# Mutations in a minibinder against KhpA

The starting design was an 89-residue helical minibinder that laid its first and third helices against a mostly helical face of KhpA, an RNA-binding protein from unclassified Armatimonadota. All structures and binding effects described here were computed, not measured.

Target sequence: MSLNPLVETLFRLAAQDEDAVSVSDKNDRGTMVYTVNVAPGDVGRVIGKDGRVVQCIRNVVSAVGAKGGSRTVVKVAARD

Starting binder: SKSFFKIKKRAAKQLLDYVEELGFSEEVEKKIKKAIKKLLKKVDKMEEEEEEEEEEELSEEEKRKLAFRFIKSLANIIQEPVKEEEEEN

This is the structural model for those sequences.
Amino acid sequence: MSLNPLVETLFRLAAQDEDAVSVSDKNDRGTMVYTVNVAPGDVGRVIGKDGRVVQCIRNVVSAVGAKGGSRTVVKVAARD
Amino acid sequence: SKSFFKIKKRAAKQLLDYVEELGFSEEVEKKIKKAIKKLLKKVDKMEEEEEEEEEEELSEEEKRKLAFRFIKSLANIIQEPVKEEEEEN
Repeated sequence: MSLNPLVETLFRLAAQDEDAVSVSDKNDRGTMVYTVNVAPGDVGRVIGKDGRVVQCIRNVVSAVGAKGGSRTVVKVAARD
Repeated sequence: SKSFFKIKKRAAKQLLDYVEELGFSEEVEKKIKKAIKKLLKKVDKMEEEEEEEEEEELSEEEKRKLAFRFIKSLANIIQEPVKEEEEEN
């Protein structure tokens, strides 16, 4: 049910500092919320120009979640 | 540096290991695995090219394009309509 490994892997592919990537998840009233922390220098990299990288990641996660009957939200945050 | 290629290969192999656990149809799973293997081959080629030209590493932009193209391709495969109206093409 949790897509944590998928989310983690996608962001590690986009980030330069993969060891700084961490993902937490919670169920918020039926929606799975994934909060991804990345190194501060990777925030722009994982978002991409015009947000196109993170949007593609969200599309993948949403499609997988829909197959399992879950709505998903992916949030990006900078680590310390 | 060389760690870029090692890291991306590691992440792609991890995804390859997980794909069977994601619950996709056999057809979609096969397409995802094919895309991951293409990524691995591309990374190997980029690593060889960078070693041959040693004076210049691939630009950050080229490395970012690799990750983006793969992620976009994966999104297309997962969201692709399965069968229905493929008569037009």

On binder helix 3, F68, I71, K72, L74, I78 and Q79 followed the target from R52 to A63, while binder F70 rested on target L13. On helix 1, binder K8 and A11 also met target L13, and binder I7 and R10 engaged target E18. From a loop, binder F24 lay against target V64 and K67. Each candidate was made by mutating the running best, initially this design.

1. The I71V substitution was predicted to be about neutral for affinity. Valine, one carbon smaller, kept isoleucine's contacts with target C56 and I57, and binder A67 picked up target A14. The site seemed to tolerate a little less bulk, and the starting design remained the running best.

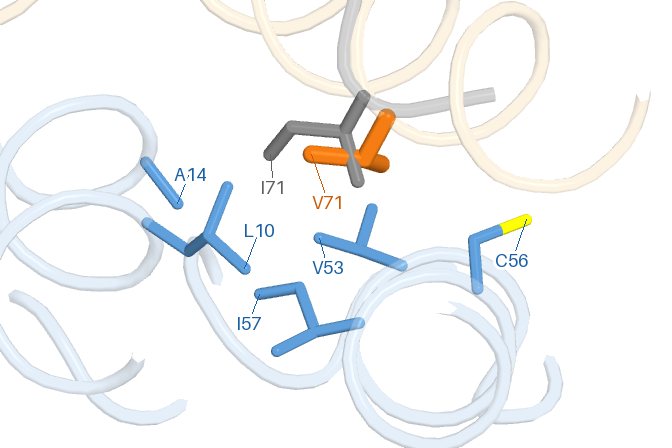
I71V beside target V53, C56 and I57, with the old side chain gray, the new one orange and target residues blue. Each close-up shows one of several predicted models, with close polar atoms joined by dashes; the description keeps to bonds found in a majority of the models.

2. For I71W with L74M, the computed guess was that binding weakened. Binder I71 had rested on target C56 and I57, and binder L74 on target V60, but the candidate could not be placed reliably. Tryptophan may have been too bulky between the helices, though its effect could not be separated from the methionine's. Neither was kept.

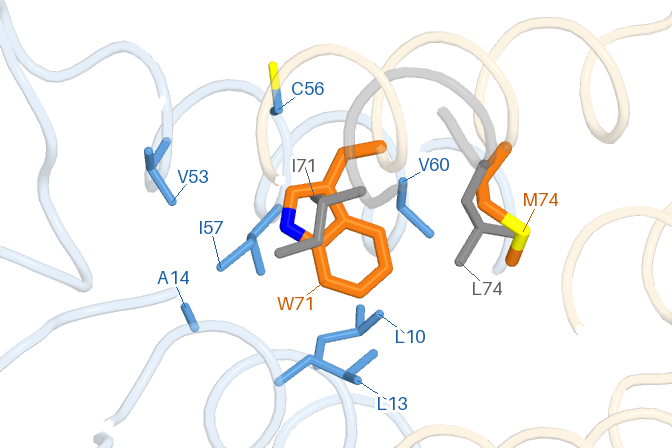
I71W and L74M with target L10, L13, C56, I57 and V60.

3. For K65E with I71L, the model expected binding to rise. Binder K65 had lacked a steady partner, whereas E65 formed a salt bridge with target R52. Binder L71 kept target I57 but no longer met C56. Replacing a positive charge with a negative one near an arginine plausibly helped, as might leucine's different branching, but neither was tested alone. Both were carried forward.

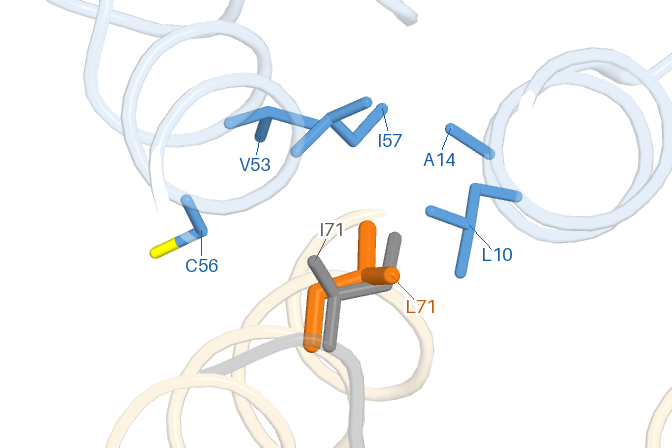
I71L among target L10, A14, V53, C56 and I57.

4. Predicted binding after E60Y with I78M: unchanged, tentatively. Binder position 60 exchanged a salt bridge to target R45 for tyrosine packing against it. Binder M78 kept target V60 and reached V64 in place of A63, which binder F24 now touched. These exchanges may have balanced out, and the running best stood.

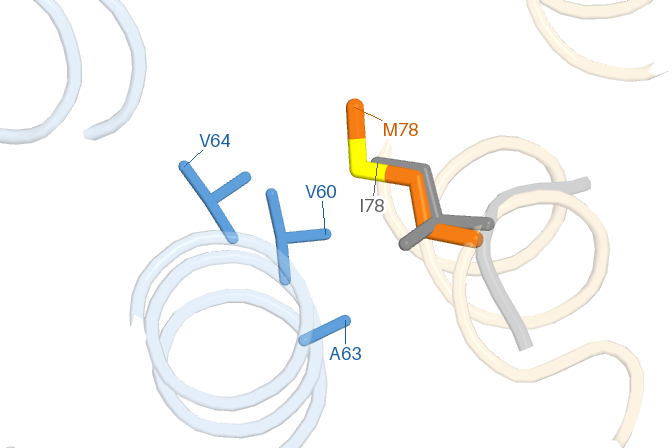
I78M near target V60, A63 and V64.

5. The G23H and F70I substitutions were predicted to reduce affinity greatly. Binder G23 had only grazed target K67, while binder F70 had covered target L13. No dependable arrangement emerged for the candidate, which was dropped. The loop may have needed glycine's backbone freedom, or isoleucine may have lacked the aromatic ring's reach.

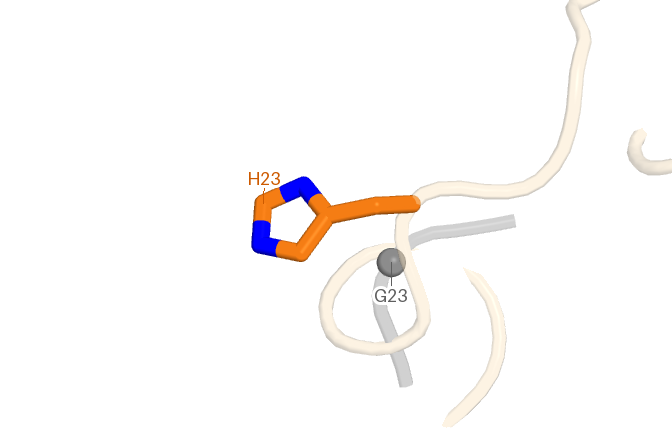
G23H, with no target residue close enough to be drawn.

6. The model's guess was that F24N weakened binding severely. The binder's loop phenylalanine had leaned on target V64 and K67, and with asparagine the binder's placement became uncertain. A small polar amide was probably a poor substitute against a valine and the hydrocarbon stem of a lysine. F24 stayed.

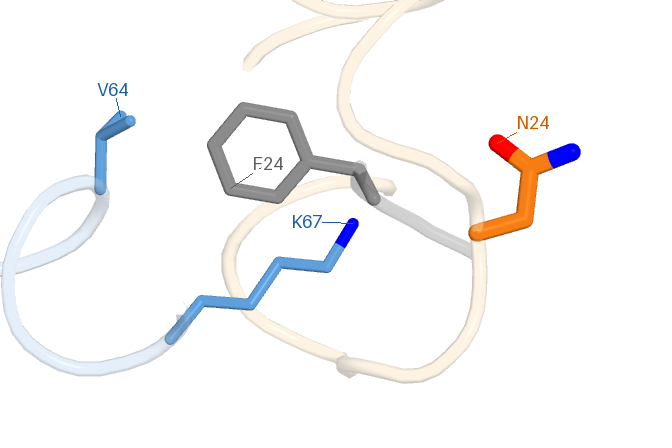
F24N next to target V64 and K67.

7. For L74W, the model expected binding to fall sharply. Binder L74 had sat against target V60, and the candidate gave no trustworthy complex. The likeliest reading was that a rigid indole could not fit where leucine had joined the two helices. The mutation was discarded.

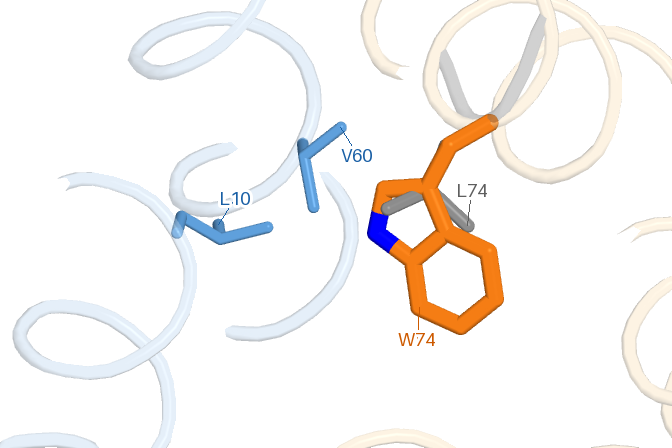
L74W with target L10 and V60.

8. Predicted binding after I7L: improved, tentatively. Leucine lay against target E18 just as isoleucine had, but its neighbors on helix 1 changed partners. Binder K8 gained a salt bridge to target E18 and lost a hydrogen bond to the backbone of target L13. Binder R10 gained a salt bridge to target D19, while also nearing the like-charged target R12. Leucine generally suits helices better and may have let this segment settle differently. The candidate became the running best.

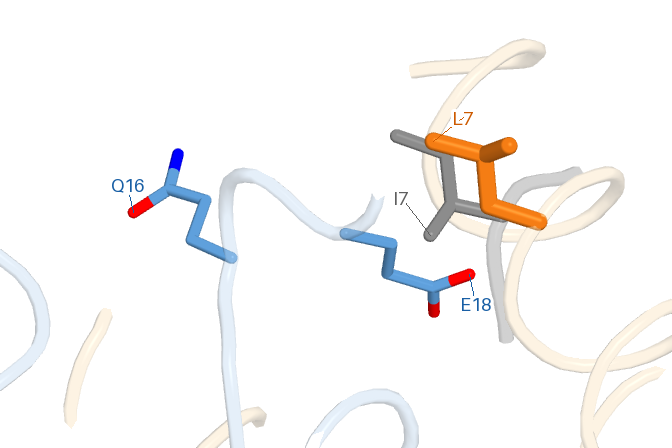
I7L beside target Q16 and E18.

9. The V82I substitution was computed to be roughly neutral for affinity. Neither residue, late in binder helix 3, held a steady target contact, so the extra carbon probably had little to act on. Binder R10 moved away from target R12 without evident benefit. The mutation was not kept.

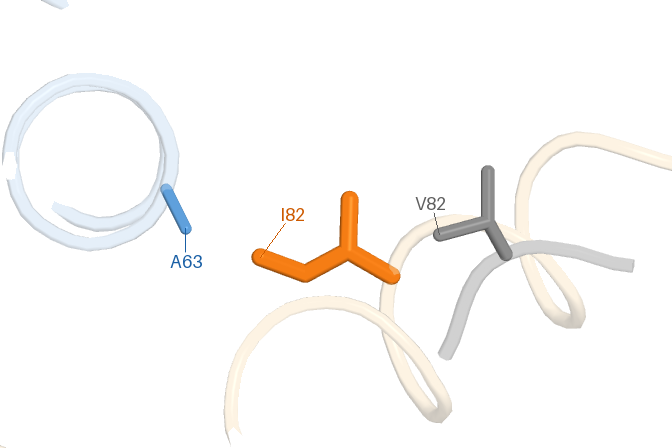
V82I near target A63, with the old binder laid onto the new pose.

10. The computed guess was that A75H weakened binding. Binder A75 had fitted against target C56, whereas histidine met target N59. Binder I78 lost target A63, and binder G23 lost a backbone hydrogen bond to target K67, although binder L22 gained target L6. The larger side chain may have nudged helix 3 out of its seat. Alanine was retained.

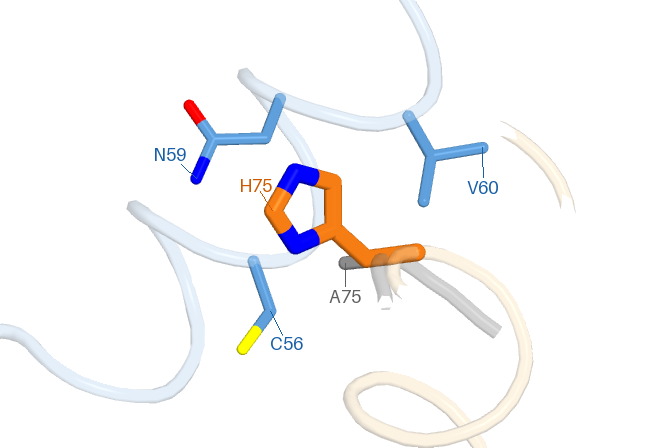
A75H with target C56, N59 and V60.

11. For K63S, the model expected binding to fall steeply. Neither side chain had a steady target partner. Farther off, binder K8 lost its salt bridge to target E18 and traded a hydrogen bond to the backbone of target R12 for one to L13. These contacts did not readily explain so large a drop, though serine may have made helix 3 less stable. The running best stood.

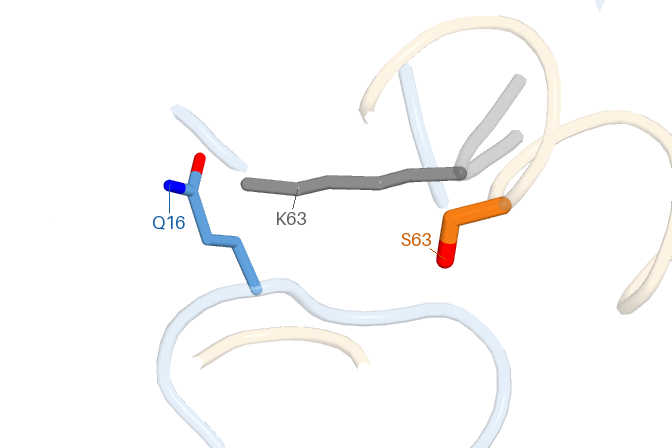
K63S near target Q16.

12. Predicted binding after A11M: much reduced, tentatively. The small methyl group of binder A11 had tucked against target L13, and with methionine the model found no convincing fit. The longer side chain probably crowded a place where helix 1 passed close to the target. It was not carried forward.

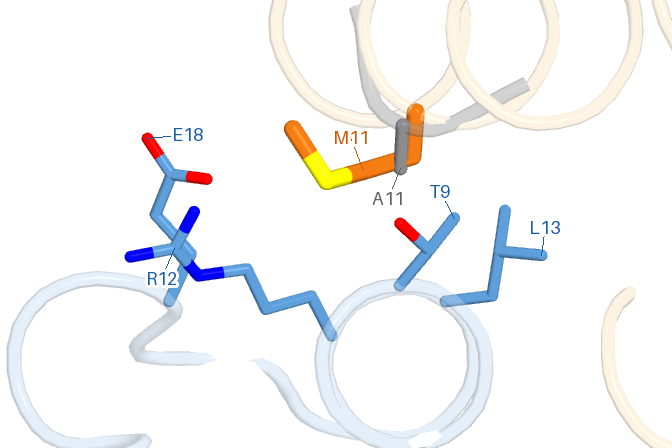
A11M among target T9, R12, L13 and E18.

13. The F68M substitution was predicted to reduce affinity markedly. Methionine touched the same target residues as phenylalanine, R52, V53 and C56. However, binder E65 lost its salt bridge to target R52, and binder A75 lost target C56. The flat ring may have held the arginine and the surrounding packing in place as a flexible chain could not. F68 stayed.

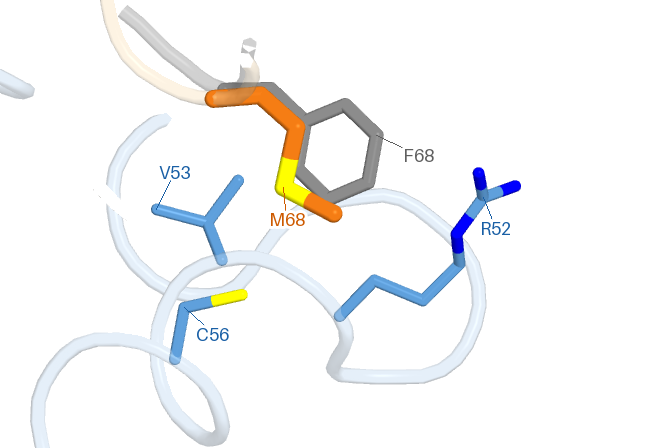
F68M against target R52, V53 and C56.

14. The model's guess was that K8Q strengthened binding greatly. Glutamine kept the contact with target L13 but gave up lysine's salt bridge to target E18 and its hydrogen bonds to the target backbone at R12 and A15. The binder shifted, bringing its F4 onto target L13 and its L7 onto target R12 and L13. Meanwhile binder R10, A11 and Y18 parted from target D19, L13 and P5, respectively. Better nonpolar packing around target L13 may have outweighed the lost polar bonds. This became the running best.

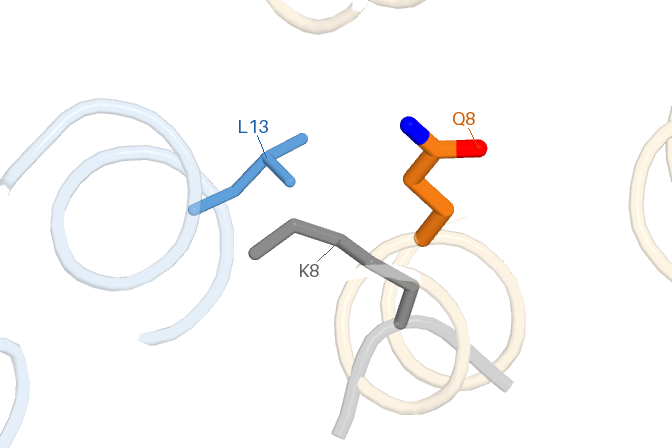
K8Q beside target L13, with the old binder laid onto the new pose.

15. For S3R, the model expected binding to hold. Near the start of helix 1, binder S3 had hydrogen-bonded to target E18. Arginine formed salt bridges with target E18 and D19 but also approached target R12. That repulsion, or the cost of ordering a long side chain, may have offset the gain. Serine was retained.

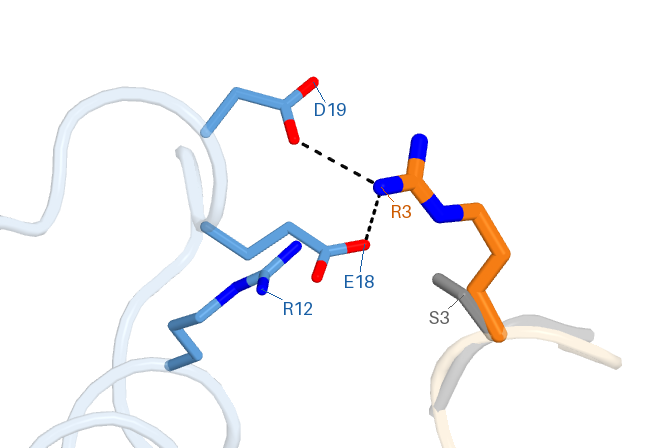
S3R with target R12, E18 and D19.

16. Predicted binding after R64E: unchanged, tentatively. Binder R64 had lain against target R45 despite their shared charge. Glutamate formed no salt bridge there and only brushed target G48, K49 and R52, while binder F4 and Q8 lost target L13. Lost packing may have cancelled any relief from repulsion. The mutation was left out.

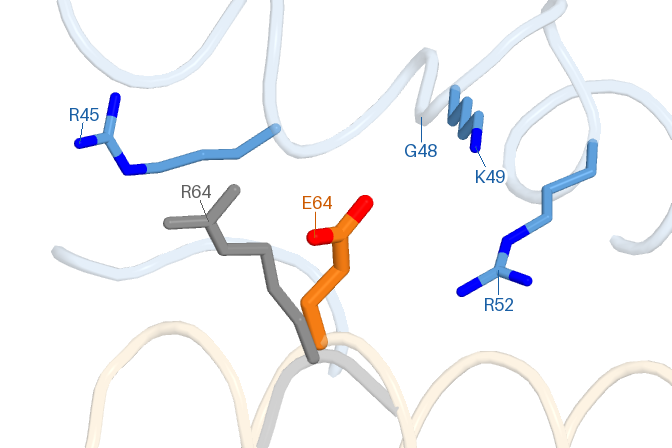
R64E near target R45, G48, K49 and R52.

17. The K63R substitution was predicted to be about neutral for affinity. Binder K63 had only skimmed target R45. Arginine hydrogen-bonded to the backbone of target A15, while binder E60 lost target Q16. Keeping a long, positive, helix-friendly side chain may explain why this was tolerated when serine was not. The running best stood.

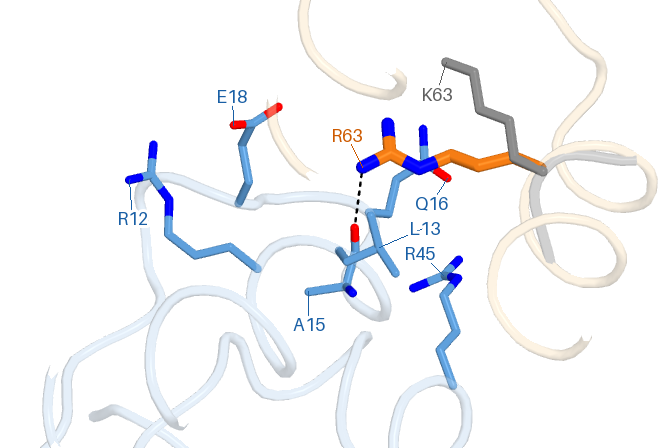
K63R with target A15, Q16 and R45.

The best design overall was candidate 14, carrying I7L, K8Q, K65E and I71L. It was predicted to bind far better than the starting design, and its interface was modelled with confidence.

Final binder: SKSFFKLQKRAAKQLLDYVEELGFSEEVEKKIKKAIKKLLKKVDKMEEEEEEEEEEELSEEEKRELAFRFLKSLANIIQEPVKEEEEEN

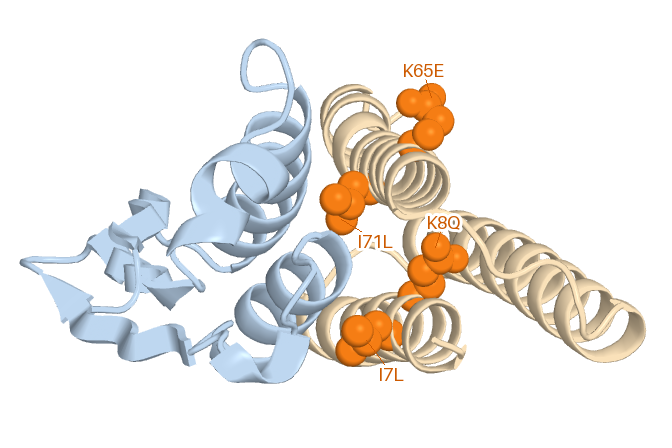
The whole final complex, with the target pale blue, the binder pale orange and side chains that differ from the start as orange spheres.

Against KhpA, the predictions favored closely fitted nonpolar packing with complementary charges at the edges. Binder F4, L7, Q8, F70 and L71 surrounded target L13, with leucine preferred to isoleucine at position 7 and neutral glutamine to lysine at 8. Binder Y18 and L22 covered the target's N-terminal end and V64. Aromatic rings were favored at binder 24, by target K67, and at binder 68, over target R52, V53 and C56. Medium aliphatic side chains suited binder 71 and 74, and alanine suited 11 and 75. Binder E60, E65 and E85 paired with target R45, R52 and K67, though none of these glutamates was tested alone.

The predictions argued against adding bulk at binder 11, 74 or 75, and possibly 71. They also disfavored giving up the rings at binder 24 or 68, and possibly 70, or replacing the long basic side chain at 63 with serine. Extra salt bridges alone did not reliably improve predicted binding.